# A nanobody against a DNA alkylation repair protein

The binder covers a largely helical surface of a Bacteroidota DNA alkylation repair protein, where hydrophobic side chains lie among polar and charged ones. Every structure here is modeled, and every verdict on binding is a prediction drawn from those models rather than a measurement.

Target sequence: MNTAELLYQSIQSLASPTELAWIVDKIKTDSKGLSLAFVMTPRQVSKTRVGNIPSWNWQNSTLDQLVRVYLLIQLAEKEDGKSRIETLFDTAEMNELVALYRALPVLPTPEIWLHRATDAVRSNMGPVFDAIAFGNPYPFQYFSELAWNQLVLKCIFNDKPIHLIEGLDERANQALANTLADFAHERWAAGRRVPSQVWRLIRNFQTDTKEQDLKRLAESADPNDQKAAELVLQNSPLEAWKVLEKEETAY

Starting binder: QVQLVESGGGLVQAGGSLRLSCAASESLDLFFLMGWFRQAPGPEREFVATIYPFNDSTYYRNSVKGRFTISRDNAKNTVYLQMNNMKPEDTAVYYCAAQLFGLRLRPEYVDYWGQGTQVTVSS

Backbone model:
């Protein structure tokens, strides 16, 4: 079942009859009507919490957010849909940007939105950044290595849960590993721990200090440091790293 | 092409103050790191200050800490260096630098340099 069908099924199960009638009416309109409906969605559709949607990493979304993504899919199919979506980006407030960035991987010709996606990485609005960074395949599929490394390093600087980044292990690279080794040394010089998932990103790469760093982790009193060292030294499968993901659930 | 243009250099008496500006031709949020280097007579540019545009954290060379402040104005795409209680050893050409990626500003990783502005501190 494609993403639009899954979204519509979720909307049908959660929307009131009045809300569903509004949605069904708006998907029949032209691009101008769809653009207006996108903006007006929070006034017409509740913020009812959405549970898990199969094949979708959207946790803790609300019904109005789902409806916005669904309307964007419909808008993108219109002849002038690209132009209308550009205007929506230019005039969007925070919650509209969240919906726009969540929709990017499911719009037609996703590659044309790359400059918008990199703008989200630069955003000071946490929810906008989170919308591109987590559970979103767009950066994995379309970012340059430079843009990818900027995304990951910004997450680490802001103590965000990097294990939620789609494609994290597949996009690991030598330049990122070198920078993260330096990051680890600066954290240690400041008397702070390094988040365990950093070692996941270094594991398959050589750095100047890797042997010394792993020894320090193995000798640490912290059991997560010890486990990270073990996982690297034993060349453990990626699944084994899941035991360390609990570390990143707190702010 | 990104351009960085410094201004605000000049002559100042010891103990005085000066504010340097660096106007960027692009949004400051493009850069992971921005900051200042300086070059006195001699071979090397030395690090002065860094700002991280995405969270406004800052980092300073120890010899300027407490006297110099780096800041930014996103609306003007401009980074500032406020230099207070200046000393003769602060005399140098000051260069604005922008770096697209990395942990710290390092001359070999800087992607864009300004042209430099002369600062002279007289005794």

The binder is a 123-residue nanobody with three binding loops, CDR1 to CDR3, numbered sequentially rather than by an antibody scheme. Each trial alters the running best, initially the starting binder.

## Trial 1: p.Asn55Ile

Does the p.Asn55Ile variant gain or lose predicted affinity? It gains a great deal and becomes the running best.

In CDR2, Asn55 only grazes the target's Asn158, whereas isoleucine packs against target Lys154 and Phe157. A hydrophobic side chain probably suits that ring and the lysine's hydrocarbon stem. The binder's Tyr52 and Phe54 leave Phe157, Phe54 reaches target Val121 and Arg122, and binder Asp29 gains a backbone hydrogen bond to Arg122.

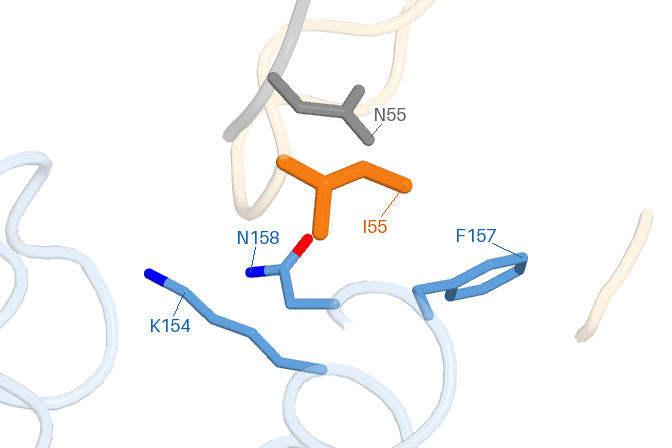
The p.Asn55Ile substitution, old side chain gray and new one orange, with target Lys154, Phe157 and Asn158 in blue. Dashes in these pictures mark polar contacts in a single prediction; the text counts only contacts that most of the models share.

## Trial 2: p.Ile55Asp + p.Leu103Phe

Is binding predicted to be better with p.Ile55Asp + p.Leu103Phe? No, far worse.

No reliable binding geometry emerges. In the running best, CDR3's Leu103 rests on target Phe157, Asp182, Phe183 and Glu186. Replacing Ile55 with a charge beside Phe157 is a plausible culprit, but the two substitutions are not separated.

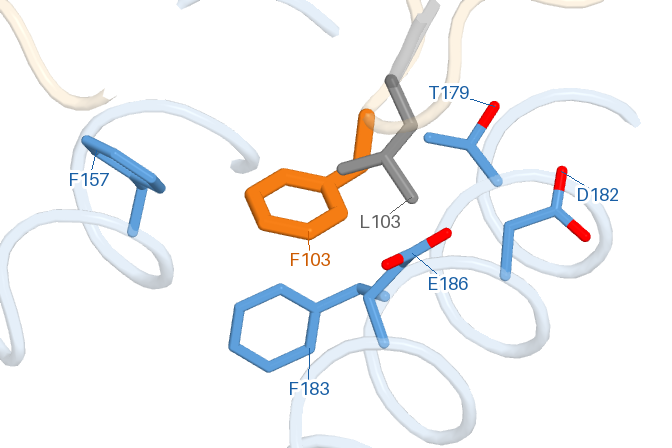
The p.Leu103Phe substitution with target Phe157, Asp182, Phe183 and Glu186.

## Trial 3: p.Leu30Met

Is the p.Leu30Met variant expected to bind less well than the running best? Yes, much less well.

Leu30, in CDR1, makes a backbone hydrogen bond to target Gln150. With methionine the binder cannot be placed with confidence, and the contacts do not explain why so mild a swap costs so much.

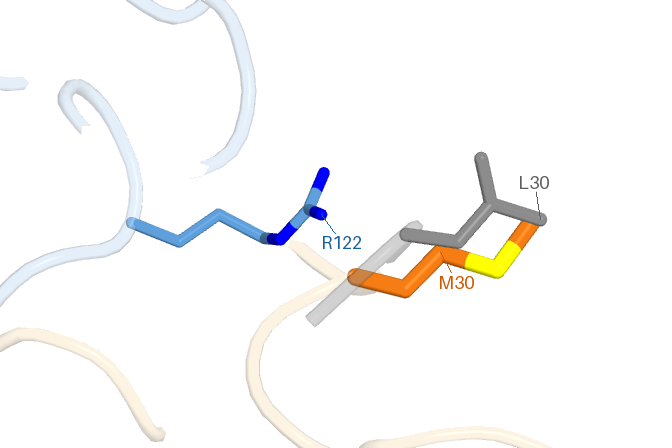
The p.Leu30Met substitution with target Arg122.

## Trial 4: p.Ile55Asn + p.Ser57Ala + p.Leu103Phe

What is the impact of p.Ile55Asn + p.Ser57Ala + p.Leu103Phe on computed binding strength? It falls sharply.

Asn55 again merely brushes target Asn158, and the neighboring rearrangements of trial 1 reverse. CDR2 position 57 has no lasting contact either way. Phe103 keeps target Phe157, Phe183 and Glu186 but loses Asp182, while binder Phe101 adds target Leu176. Given trial 1, losing Ile55 is the likeliest cause.

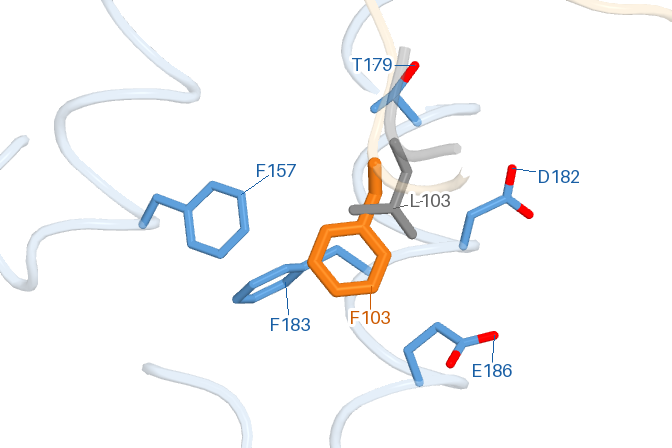
The p.Leu103Phe substitution with target Phe157, Asp182, Phe183 and Glu186.

## Trial 5: p.Phe32Trp + p.Ile55Thr + p.Leu100Phe

If p.Phe32Trp + p.Ile55Thr + p.Leu100Phe were the only differences from the running best, would predicted binding stay the same? No, it would drop steeply.

In CDR1, Trp32 retains phenylalanine's target partners: Gln150, Leu153, Lys154 and Phe157. In CDR3, Phe100 preserves leucine's packing on target Leu146 and backbone hydrogen bond to Gln150, and neighboring Phe101 adds target Leu176. The smaller, more polar Thr55 holds Phe157 but loses Lys154, as does binder Phe54. Thinner packing on that lysine may matter, though the enlarged side chains could also fit poorly.

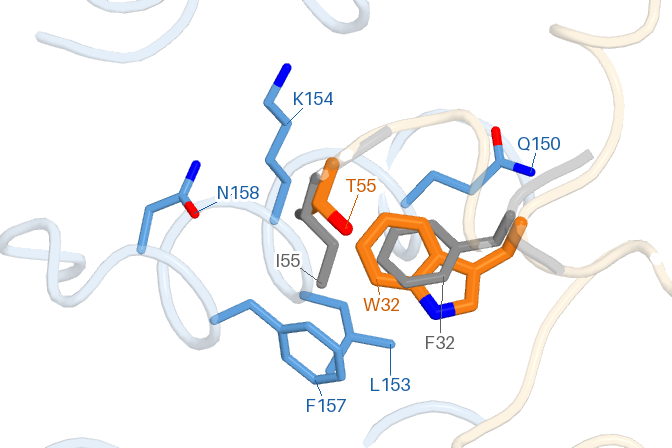
The p.Phe32Trp and p.Ile55Thr substitutions with target Gln150, Leu153, Lys154 and Phe157.

## Trial 6: p.Phe32Val

Is p.Phe32Val bad news for predicted binding? Yes, very bad news.

The model finds no convincing complex. Valine is hydrophobic but probably too short to replace a ring that spans target Gln150, Leu153, Lys154 and Phe157.

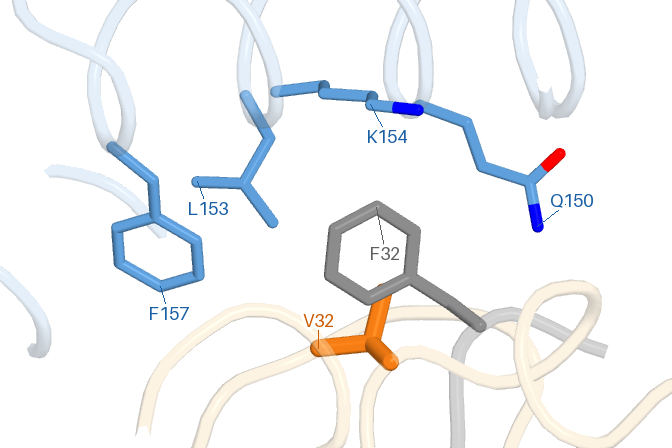
The p.Phe32Val substitution with target Gln150, Leu153, Lys154 and Phe157.

## Trial 7: p.Asp29Pro

Does the p.Asp29Pro variant gain or lose modeled affinity? It loses heavily.

Asp29, in CDR1, lies against target Arg122 and shares a backbone hydrogen bond with it; the variant has no dependable placement. Proline removes a negative charge near the arginine and constrains the backbone, either of which could be responsible.

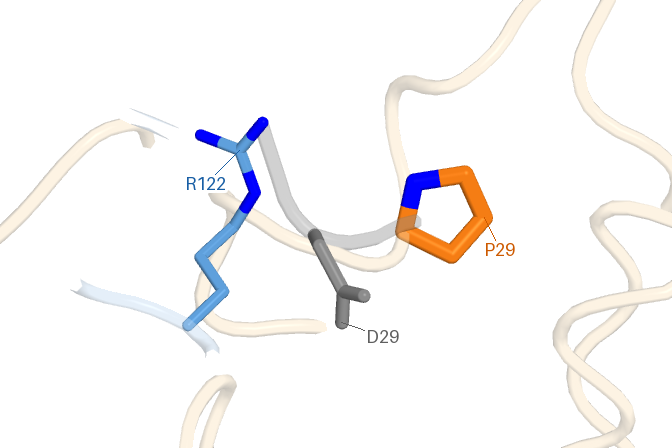
The p.Asp29Pro variant laid onto the earlier design's pose, with target Arg122.

## Trial 8: p.Phe101Asp

Is the binder expected to bind better with p.Phe101Asp? No, worse.

CDR3's Phe101 packs against target Asn149, Gln150, Leu153 and Thr179. Aspartate makes no persistent contact, probably because it is too small and polar to cover that surface. The binder shifts: its Asp29 leaves target Arg122, and its Phe32 trades Lys154 for Leu146, Asn149 and a backbone hydrogen bond to Gln150.

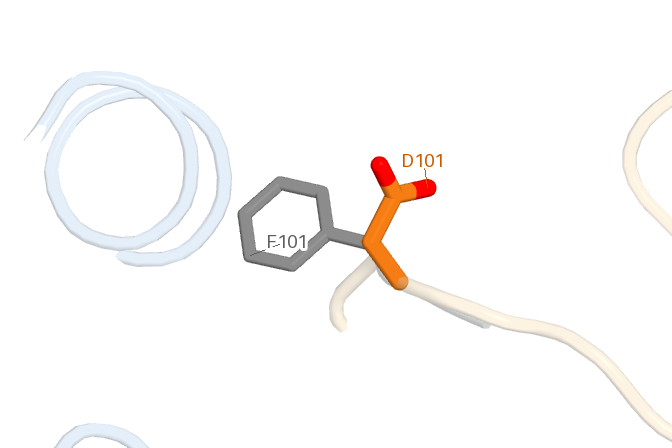
The p.Phe101Asp substitution, with the old binder laid onto the new pose and no target residue near enough to draw.

## Trial 9: p.Asp29Ser + p.Phe32Gln

Is the p.Asp29Ser + p.Phe32Gln variant predicted to bind less well than the running best? Yes, far less well.

Its position on the target is uncertain. Serine removes the charge beside target Arg122, and glutamine replaces the ring over Leu153 and Phe157 with a polar amide. Trial 6 suggests that losing the ring could suffice, but serine's share is unknown.

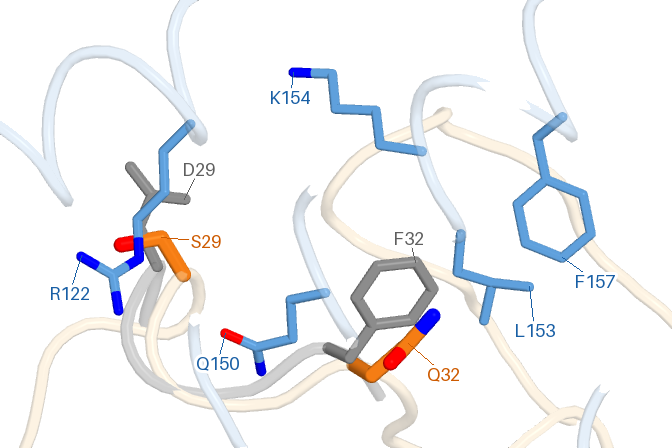
The p.Asp29Ser and p.Phe32Gln substitutions with target Arg122, Leu153, Lys154 and Phe157.

## Trial 10: p.Phe32Glu + p.Leu100Phe + p.Arg104Phe

How does p.Phe32Glu + p.Leu100Phe + p.Arg104Phe affect computed binding strength? It decreases greatly.

No trustworthy complex forms in the model. Glu32 brings charge to a largely hydrophobic site, Phe100 adds bulk where leucine meets target Leu146, and Phe104 cannot make the salt bridge that joins CDR3's Arg104 to target Glu186. Any of these could contribute.

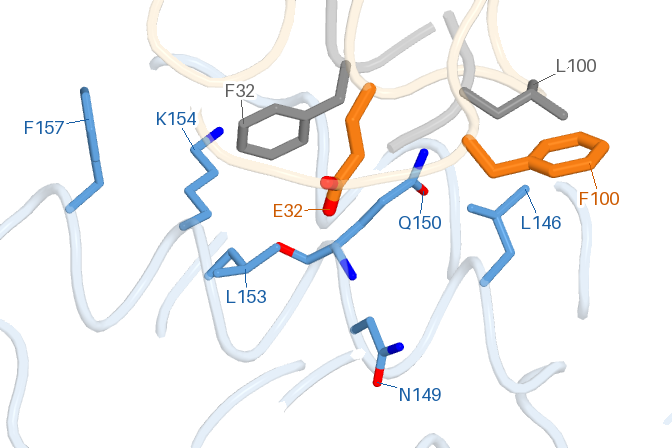
The p.Phe32Glu and p.Leu100Phe substitutions with target Leu146, Gln150, Leu153 and Phe157.

## Trial 11: p.Asp56Glu + p.Leu103Phe + p.Leu105Met

With p.Asp56Glu + p.Leu103Phe + p.Leu105Met as the only differences, would predicted binding stay the same? No, it would increase, and all three carry forward.

CDR2 position 56 only skims target Asn124, and CDR3 position 105 has no stable contact, before or after. Phe103 packs on target Phe157, Phe183 and Glu186, giving up Asp182, which now forms a salt bridge with binder Arg106. The binder's Tyr52 regains Phe157, and its Arg104 stops packing on Glu186 but keeps the salt bridge.

Aromatic packing and the new charge pair may explain the gain, although no substitution is isolated. Phe103 is evidently tolerated, which points further toward position 55 in trials 2 and 4.

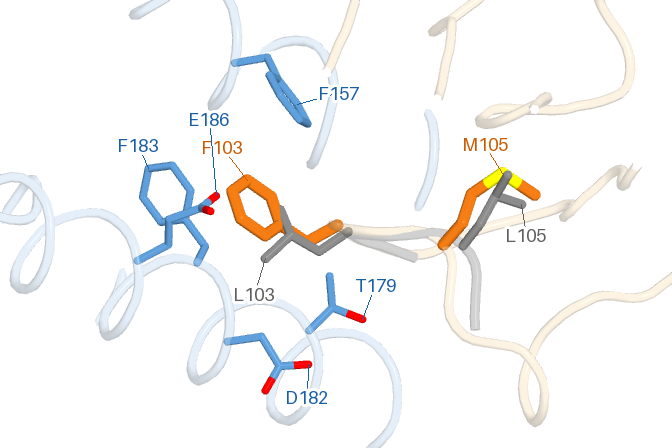
The p.Leu103Phe and p.Leu105Met substitutions with target Phe157, Asp182, Phe183 and Glu186.

## Trial 12: p.Phe32Tyr + p.Ile55Ala + p.Phe103Tyr

Is p.Phe32Tyr + p.Ile55Ala + p.Phe103Tyr bad news for modeled binding? Yes, the loss is large.

The binder finds no clear placement. All three original side chains touch target Phe157. Alanine removes most of Ile55's packing surface, and each tyrosine adds a hydroxyl that may be awkward to bury; their separate effects are unknown.

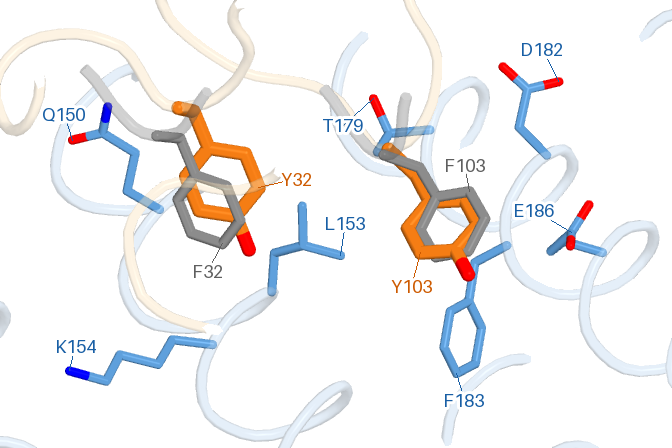
The p.Phe32Tyr and p.Phe103Tyr substitutions with target Leu153, Lys154, Phe183 and Glu186.

## Trial 13: p.Leu30Glu + p.Arg104Lys

Does the p.Leu30Glu + p.Arg104Lys variant gain or lose predicted affinity? It loses a great deal.

Position 30 exchanges its backbone hydrogen bond to target Gln150 for a salt bridge with Arg122. Lys104 keeps the salt bridge to target Glu186 and also packs against it. Binder Phe101 gains target Leu146, but Phe54 loses its packing on Gln150 and backbone hydrogen bond to Lys154. Those losses may outweigh the additions, though the contacts do not clearly explain so large a drop.

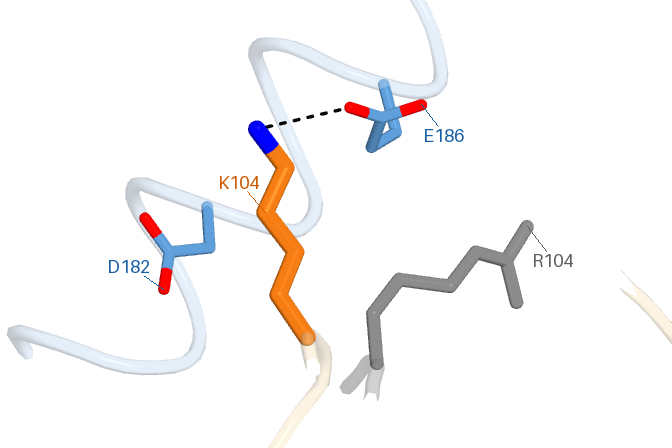
The p.Arg104Lys substitution with target Asp182 and Glu186.

## Trial 14: p.Leu28Ile + p.Leu30Glu

Is binding expected to be better with p.Leu28Ile + p.Leu30Glu? Yes, better, and this variant becomes the running best.

CDR1 position 28 makes no regular contact with either side chain, and Glu30 keeps leucine's backbone hydrogen bond to target Gln150. These unchanged contacts do not account for the gain. Since trial 13 also contains Glu30, either Lys104 is harmful there, Ile28 is helpful here, or both.

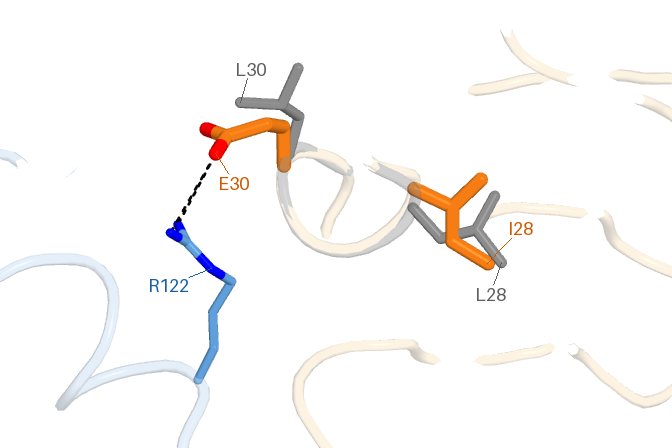
The p.Leu28Ile and p.Leu30Glu substitutions with target Arg122.

## Trial 15: p.Phe54Ser

Is the p.Phe54Ser variant predicted to bind less well than the running best? Yes, less well.

CDR2's Phe54 packs on target Val121, Arg122, Gln150 and Lys154. Serine keeps the backbone hydrogen bond to Lys154 but packs only on Arg122, suggesting that the ring's broad coverage matters.

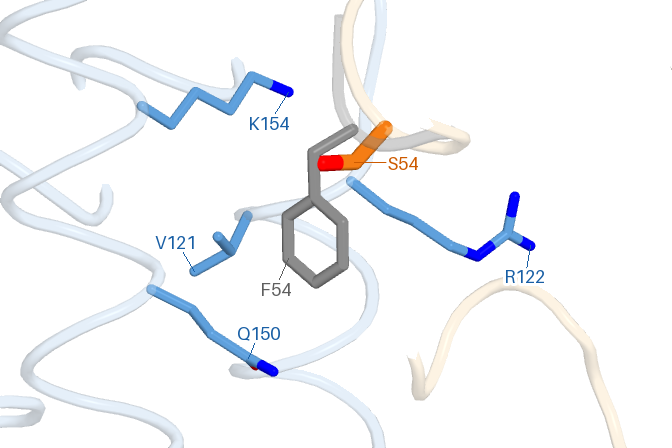
The p.Phe54Ser substitution with target Val121, Arg122, Gln150 and Lys154.

## The best design

The overall best comes from trial 14 and carries p.Leu28Ile + p.Leu30Glu + p.Asn55Ile + p.Asp56Glu + p.Leu103Phe + p.Leu105Met. It has a confidently modeled interface and is predicted to bind far better than the starting binder.

Final binder: QVQLVESGGGLVQAGGSLRLSCAASESIDEFFLMGWFRQAPGPEREFVATIYPFIESTYYRNSVKGRFTISRDNAKNTVYLQMNNMKPEDTAVYYCAAQLFGFRMRPEYVDYWGQGTQVTVSS

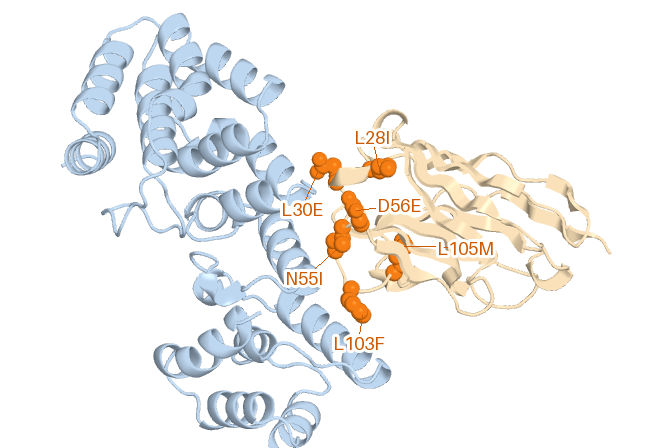
The final complex, target pale blue and binder pale orange, with side chains that differ from the start as orange spheres.

## What this target wants

The predictions favor hydrophobic coverage of the target's Leu153, Lys154 and Phe157. Single substitutions support isoleucine at binder position 55 and phenylalanine at 32, 54 and 101. Phe103, against target Phe157 and Phe183, is favored only as part of a combination.

Around this core, the best model places binder Asp29 against target Arg122, uses backbone hydrogen bonds from positions 30 and 100 to Gln150, and packs Leu100 on Leu146. The binder's Arg104 and Arg106 pair with target Glu186 and Asp182, respectively, though neither arginine is tested alone.

The predictions disfavor small or polar replacements in the core, proline at 29 and methionine at 30. Even conservative swaps appear in much poorer designs, and an extra salt bridge does not guarantee stronger predicted binding.